The surface that this binder covers on its target, a DUF1884 domain-containing protein from Thermococcaceae, is a patch of β-strands rich in leucine and isoleucine, bordered by charged residues, a short helix and a loop. The binder is a 63-residue miniprotein with three helices. All structures and outcomes here are computed rather than measured, so the effects on binding, however reasonable, remain predictions.

Target sequence: MSNKNNVSLHIIDLLTSTISELKEEGFEPDLILVGPEFKKYLSEEMIGMLKMKVYYIEELGSDAIIADSKYLGQLKKASKRISIEPLLKELEWEKVLKELPEIKEELE

Starting binder: SSRERIERSKEELRAFARRLRGSDEERREVVHIYAHALAFEYGLSEEEARELYDEVERILEER

Predicted complex (target, then binder):
């Protein structure tokens, strides 16, 4: 329960940061493509808050792509691809360390 | 190789577009965005990315 809430909060931060980066580059992101593993950590409330067109794309797996549709077909990099895998690996590592405190003490 | 990367990108894009459902407008948006993602993933040069984006137009006009 709490780990899933932490993942969701980190994903909100990841999405918000990615949108901000695109805006800093002069884009107005309005589309998101979402993989099925990424989708598992998105609530309808979070999706609604983005106010973006959402497409669910099986091929993306644990990734999502945020883009500005105004620049489709142009060479400008008006999109960014992000993944939940680094976050999930980090949480998986923390779980292992918590379950094996002797190993954790040796690594510290 | 460089040629191998762009050909893989084109094949992935074509396979992706064949499975994609939706209106012509939705498909156009999604296929272009996917092509942008492939260009980044494979580290395509500007010329290679142009070639991939030209492939999008051919795919969207498929017979």
């Amino acid at each position: 329960m709490s780990n899933k809430n932490n993942v969701s909060l980190h994903i909100i931060d990841l999405l918000t940061s990615t949108i901000s980066e695109l805006k800093e580059e002069g884009f107005e992101p309005d589309l998101i493509l979402v993989g099925p593993e990424f989708k598992k950590y998105l609530s309808e409330e979070m999706i609604g808050m983005l106010k973006m067109k959402v497409y669910y794309i099986e091929e993306l797996g644990s990734d999502a792509i945020i883009a500005d549709s105004k620049y489709l077909g142009q060479l400008k990099k008006a999109s960014k691809r992000i993944s939940i895998e680094p976050l999930l690996k980090e949480l998986e590592w923390e779980k292992v360390l918590k379950e094996l405190p002797e190993i954790k003490e040796e690594l510290e | 190789s460089s040629r191998e990367r762009i050909e893989r990108s084109k094949e992935e894009l074509r396979a992706f577009a064949r499975r994609l459902r939706g209106s012509d407008e939705e498909r156009r948006e999604v296929v272009h965005i996917y092509a942008h993602a492939l260009a980044f993933e494979y580290g395509l040069s500007e010329e290679e990315a142009r070639e991939l984006y030209d492939e999008v137009e051919r795919i969207l006009e498929e017979r």

The binder's second helix lies across the strands, with its Ile33 among the target's Leu31, Leu33, Ile65, Ala67 and Leu72. The first helix reaches the target's Ile57 and Glu59, and the third meets the loop around Leu75. Each variant is compared with the reference, the best design so far, which at first is this starting binder.

## Leucine at 40

With leucine in place of the binder's Phe40, the variant ranks level with the reference. Both side chains rest against the target's Lys77, a contact that apparently needs no aromatic ring. Phe40 stays.

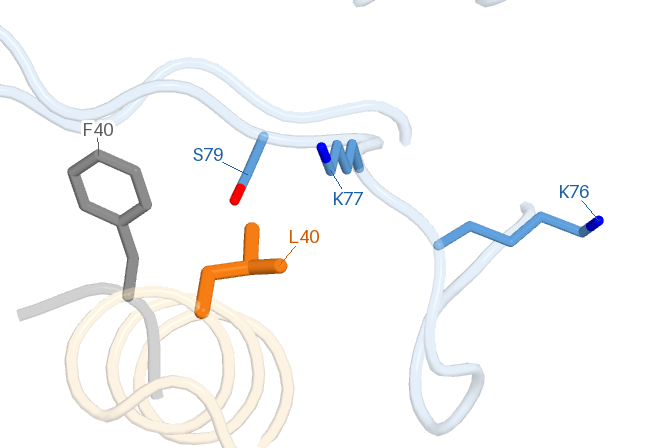
Leucine in place of Phe40, with the old side chain gray, the new one orange and the target's Lys76, Lys77 and Ser79 blue. In every panel, a dashed line is a polar contact in that particular model; the text counts only contacts that most of the models share.

## Aspartate at 34

Aspartate in place of the binder's Tyr34 scores below the reference and is dropped. The tyrosine leans on the target's Leu60, whereas the variant cannot be placed reliably. A short, charged side chain is probably a poor partner for that hydrophobic spot.

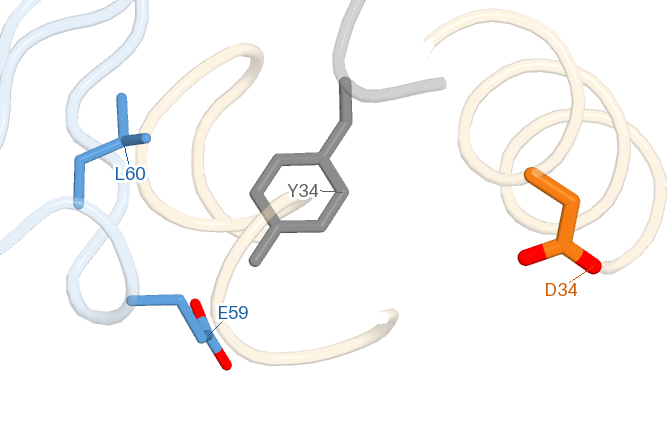
Aspartate in place of Tyr34, laid onto the reference pose near the target's Glu59 and Leu60.

## Isoleucine at 34

Isoleucine in place of Tyr34 leaves computed binding about where it was. The side chain trades the target's Leu60 for its Leu33, and one nonpolar contact seems to make up for the other. The reference keeps its tyrosine.

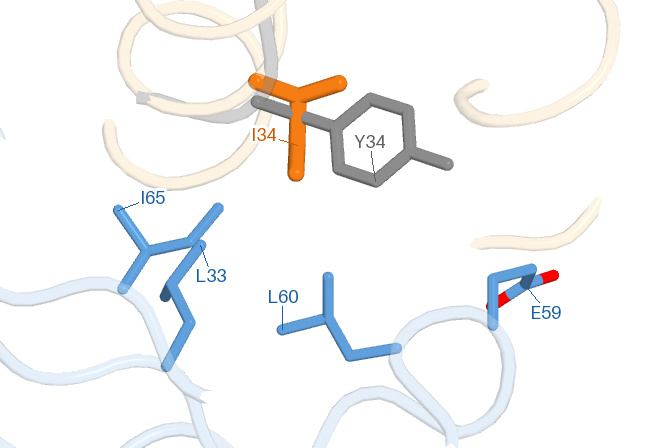
Isoleucine in place of Tyr34, with the target's Leu33, Glu59, Leu60 and Ile65.

## Aspartate at 46

Putting aspartate in place of Glu46, in the binder's third helix, makes no real difference to the ranking. The shorter acid only grazes the target's Leu75, where glutamate lay against it, and the binder's Arg19 loses its packing with the target's Glu59. Neither loss appears costly, but the mutation is not kept.

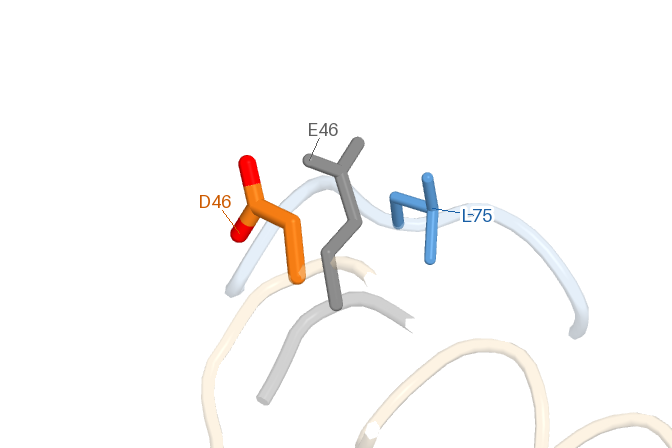
Aspartate in place of Glu46, beside the target's Leu75.

## Lysine at 50

A variant with lysine in place of the binder's Arg50 scores on a par with the reference. The charge is preserved while contact with the target's Leu75 fades, suggesting that this contact contributes little. Arg50 remains.

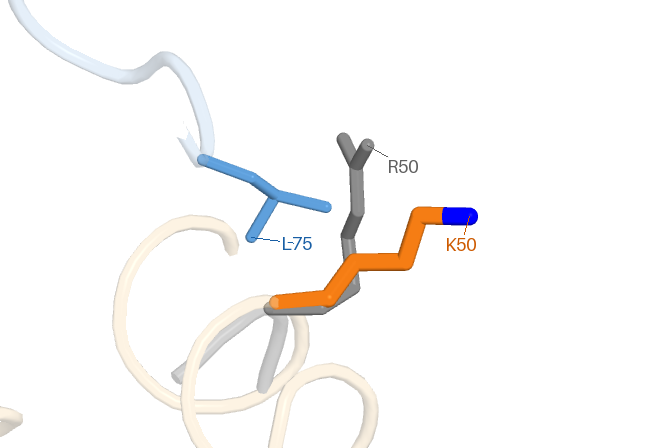
Lysine in place of Arg50, beside the target's Leu75.

## Aspartate at 41

With aspartate in place of the binder's Glu41, computed binding holds steady. Either acid forms a salt bridge with the target's Arg81, whose long, flexible side chain can presumably accommodate the difference in reach. The reference is unchanged.

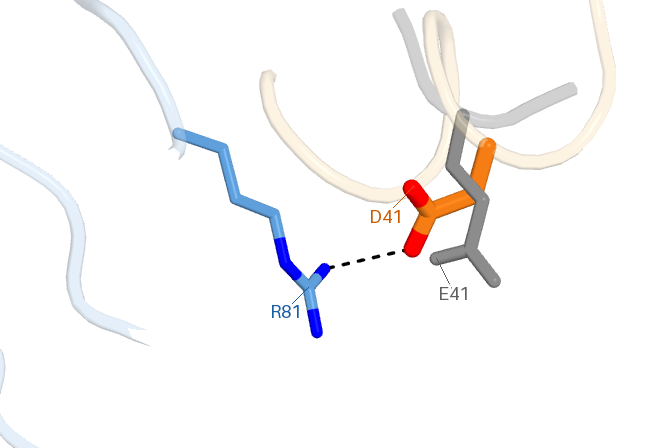
Aspartate in place of Glu41, with the target's Arg81.

## Valine at 20

Valine in place of Leu20, in the loop after the binder's first helix, ranks much the same and is set aside. Leucine only brushes the target's Ile57 and valine makes no lasting contact, so there seems to be little to lose.

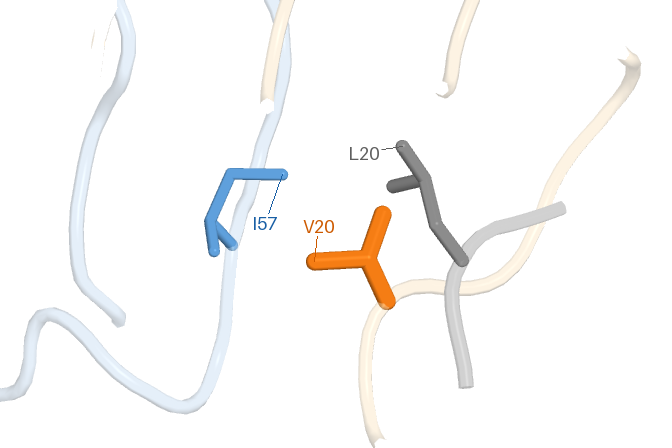
Valine in place of Leu20, with the target's Ile57.

## Glutamate at 16 and phenylalanine at 34

Glutamate in place of the binder's Phe16, together with phenylalanine in place of Tyr34, ranks lower, and neither is retained. The old rings cover the target's Ile57, Glu59 and Leu60, while the variant has no dependable pose. An acid at 16 could repel the target's Glu59, but the pair cannot tell us which mutation is responsible.

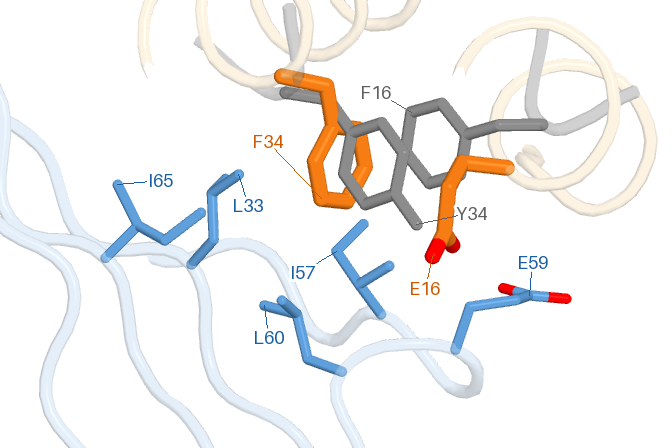
Glutamate in place of Phe16 and phenylalanine in place of Tyr34, with the target's Leu33, Ile57, Glu59, Leu60 and Ile65.

## Arginine at 29

Computed binding goes down with arginine in place of the binder's Glu29. The glutamate forms a salt bridge with the target's Lys53, hydrogen bonds to Tyr55 and lies against Leu31 and Leu72. The variant's placement is uncertain, but reversing the charge would likely turn attraction to that lysine into repulsion. Glu29 stays.

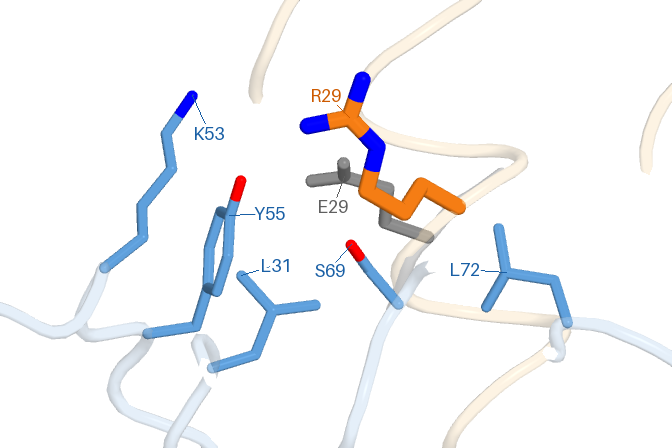
Arginine in place of Glu29, with the target's Leu31, Lys53, Tyr55, Ser69 and Leu72.

## Tyrosine at 37 and methionine at 39

With tyrosine in place of the binder's Ala37 and methionine in place of Ala39, the variant ranks higher and becomes the reference. Ala37 scarcely reaches the target's Ile65 and Arg81, and tyrosine lies against both. Methionine finds the target's Leu75, where Ala39 had no lasting contact.

Nearby, the binder's Tyr34 gains the target's Ile65, while Arg50 loses its packing with Leu75. The larger side chains plausibly fill space that the alanines left empty, though the credit cannot be divided between them.

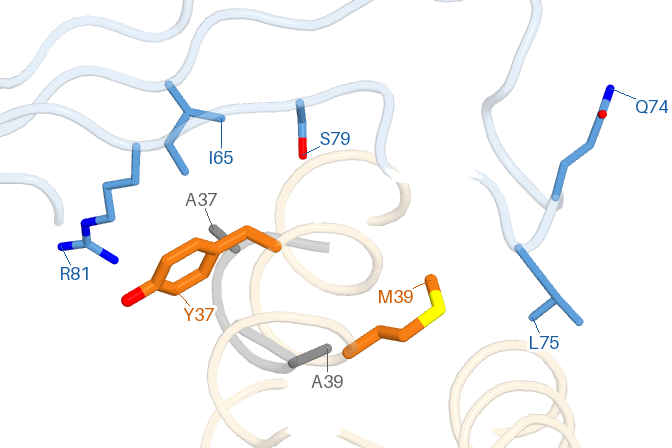
Tyrosine in place of Ala37 and methionine in place of Ala39, with the target's Ile65, Gln74, Leu75, Ser79 and Arg81.

## Arginine at 46

Arginine in place of the binder's Glu46 scores below the new reference and is discarded. Both residues contact the target's Leu75, so local packing does not explain it. Farther off, the binder's His36 loses contact with the target's Lys77 and a hydrogen bond to Ser79. Since aspartate was tolerated here, positive charge near this lysine-rich stretch may be the difficulty.

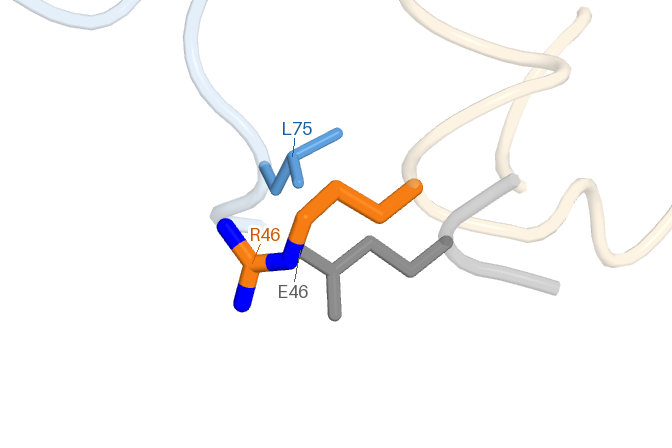
Arginine in place of Glu46, beside the target's Leu75.

## Proline at 26

Proline in place of the binder's Glu26 ranks far lower. Glutamate rests against the target's Tyr55, and the variant yields no trustworthy arrangement. Proline lacks a backbone amide hydrogen and restricts the chain, so it may distort the early part of the second helix as well as remove that contact. Glu26 is retained.

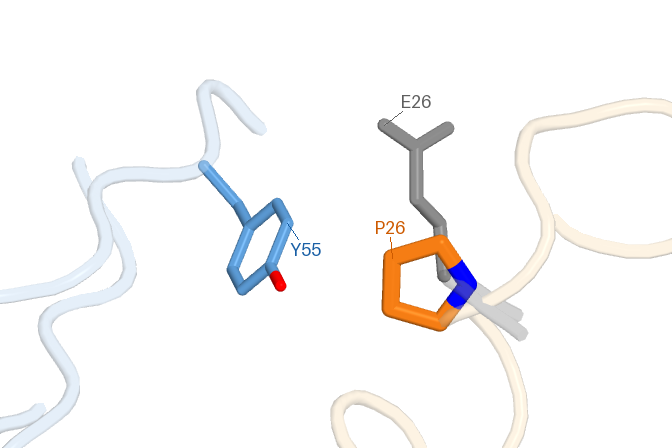
Proline in place of Glu26, with the target's Tyr55.

## Leucine at 36

With leucine in place of the binder's His36, computed binding goes down. Histidine hydrogen bonds to the target's Ser79 and the backbone of Lys76, and lies along Lys77 to Ser79. Leucine's side chain cannot make such bonds and settles against the target's Ile65, Leu72 and Ser79.

The whole binder shifts, and its Phe16 parts from the target's Ile57 and Glu59. This suggests that His36, which stays, helps to position the binder.

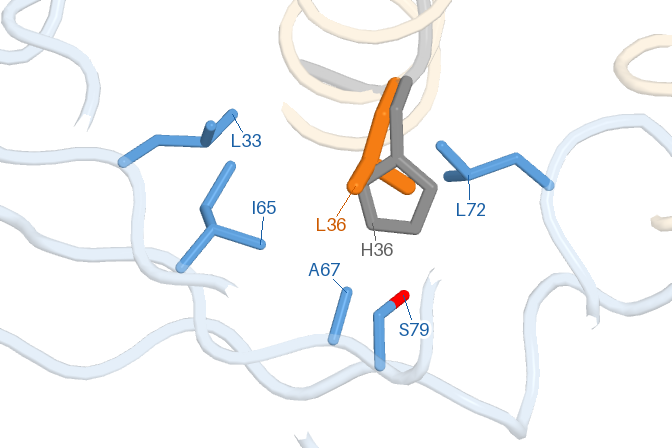
Leucine in place of His36, with the old binder laid onto the new pose and the target's Leu33, Ile65, Ala67, Leu72 and Ser79 drawn.

## Phenylalanine at 34

Phenylalanine in place of the binder's Tyr34, this time alone, scores far above the reference and replaces it. Tyrosine contacts the target's Leu60 and Ile65, whereas phenylalanine lies against Glu59 and Leu60. The binder's His36 also gains hydrogen bonds to the target backbone at Leu72 and Leu75, although a few packing contacts are lost elsewhere.

Removing the hydroxyl may let the ring settle without burying a polar group. The result points to glutamate at 16 as the liability in the earlier pair, though that variant also lacked Tyr37 and Met39.

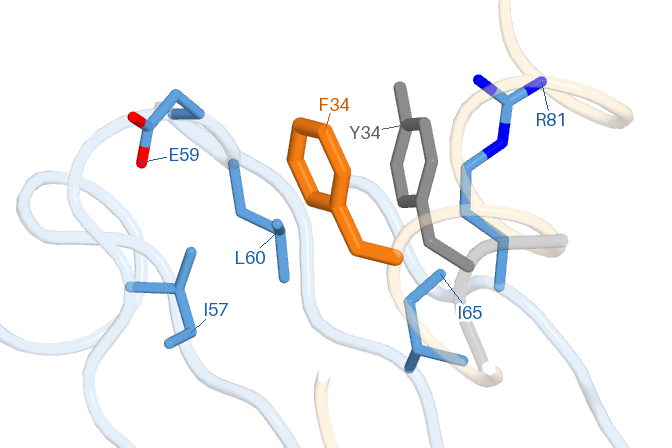
Phenylalanine in place of Tyr34, with the target's Ile57, Glu59, Leu60, Ile65 and Arg81.

## Phenylalanine at 33 and 50

Combining phenylalanine in place of the binder's Ile33 with phenylalanine in place of Arg50 sends computed binding sharply down, and both are dropped. The ring at 33 keeps most of isoleucine's partners but exchanges the target's Ile65 for Ser69. The ring at 50 finds no stable partner, where arginine grazed the target's Leu75.

The binder's His36 loses the target's Leu72, and Met39 loses Leu75. Bulk at 33 may push the target's loop away, but neither mutation is tested alone.

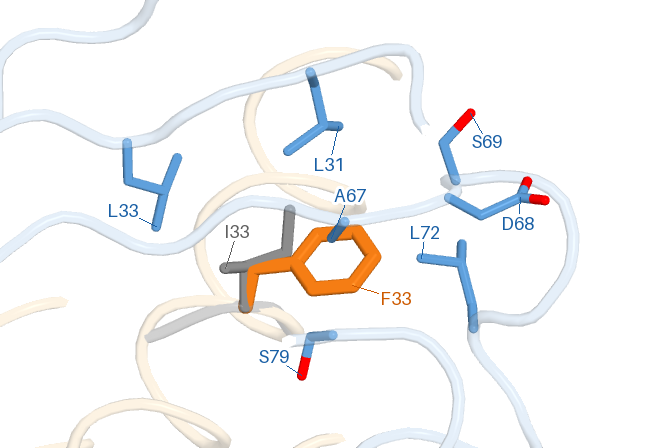
Phenylalanine in place of Ile33, with the target's Leu31, Leu33, Ala67, Asp68, Ser69, Leu72 and Ser79.

## Asparagine at 36

The variant with asparagine in place of the binder's His36 ranks far lower and is not kept. Asparagine still hydrogen bonds to the target's Ser79 and Leu75 backbone, and swaps the backbone bond at Leu72 for one at Lys76. Of histidine's packing against Leu72, Leu75, Lys76 and Ser79, only Leu75 remains, and the binder's Met39 loses that leucine.

Taken with the result for leucine at 36, this suggests that the site needs both hydrogen bonding and the broad face of the ring.

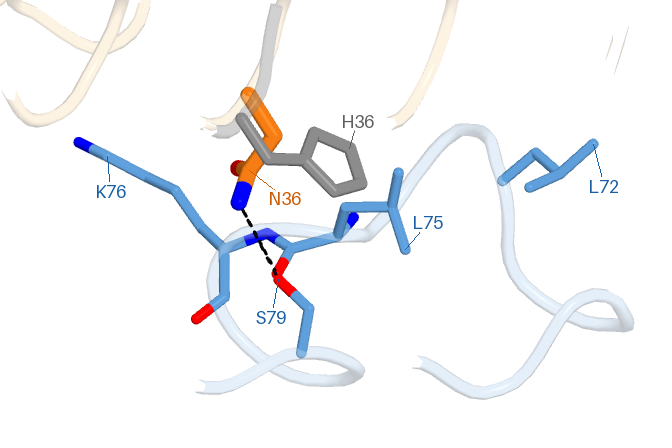
Asparagine in place of His36, with the target's Leu72, Leu75, Lys76 and Ser79.

## Threonine at 33

Computed binding goes up with threonine in place of the binder's Ile33, making this variant the reference. Threonine keeps the target's Leu31 and Leu33 but gives up Ile65, Ala67 and Leu72, so its own contacts do not explain the gain.

Elsewhere, the binder's Tyr37 gains a hydrogen bond to the target's Asp63 and packing against Arg81, and Val30 regains the target's Leu33, while Glu29 and His32 lose Leu72. A smaller residue may let the helix seat itself better on the strands.

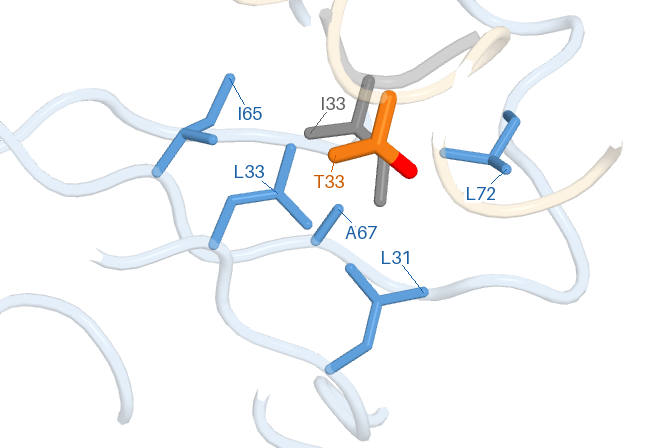
Threonine in place of Ile33, with the target's Leu31, Leu33, Ile65, Ala67 and Leu72.

## Methionine at 53

Methionine in place of the binder's Tyr53 scores far below the reference and is dropped. Tyrosine lies against the target's Leu72, Gly73 and Leu75 and hydrogen bonds to the Gly73 backbone, while methionine merely skims Gly73. The binder shifts, and its Phe34 loses the target's Ile57, Glu59 and Leu60. Tyr53 thus appears to steady the whole interface from one edge.

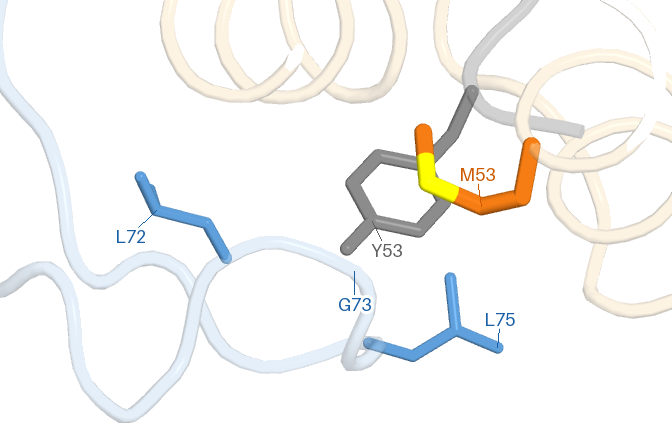
Methionine in place of Tyr53, with the target's Leu72, Gly73 and Leu75.

## What this target wants

The best design carries Thr33, Phe34, Tyr37 and Met39. It ranks far higher than the starting binder, and its interface is predicted with confidence.

Final binder: SSRERIERSKEELRAFARRLRGSDEERREVVHTFAHYLMFEYGLSEEEARELYDEVERILEER

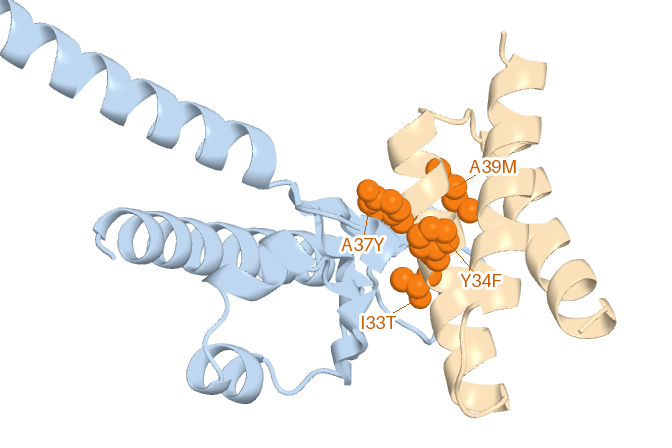
The final complex, with the target pale blue, the binder pale orange and the side chains that differ from the start as orange spheres.

The predictions favor a central helix with a small residue at 33, over the target's Leu31 and Leu33, and phenylalanine at 34, against its Ile57, Glu59 and Leu60. Binder Tyr37 and Met39 are favored as a pair, the first reaching the target's Asp63, Ile65 and Arg81, the second its Leu75 and Lys76.

Along the target's loop, they favor rings that both pack and hydrogen bond: histidine at binder position 36 and tyrosine at 53. Glutamate at 29 suits the target's Lys53 and Tyr55, and either acid at 41 pairs with its Arg81. Conservative mutations at binder positions 20, 40, 46 and 50 matter little, at least in the starting design.

The binder mutations to avoid, by these predictions, are arginine at 29 or 46, aspartate at 34, proline at 26 and loss of the rings at 36 or 53. Glutamate at 16 and phenylalanine at 33 or 50 are also suspect, though each is tested only alongside another mutation.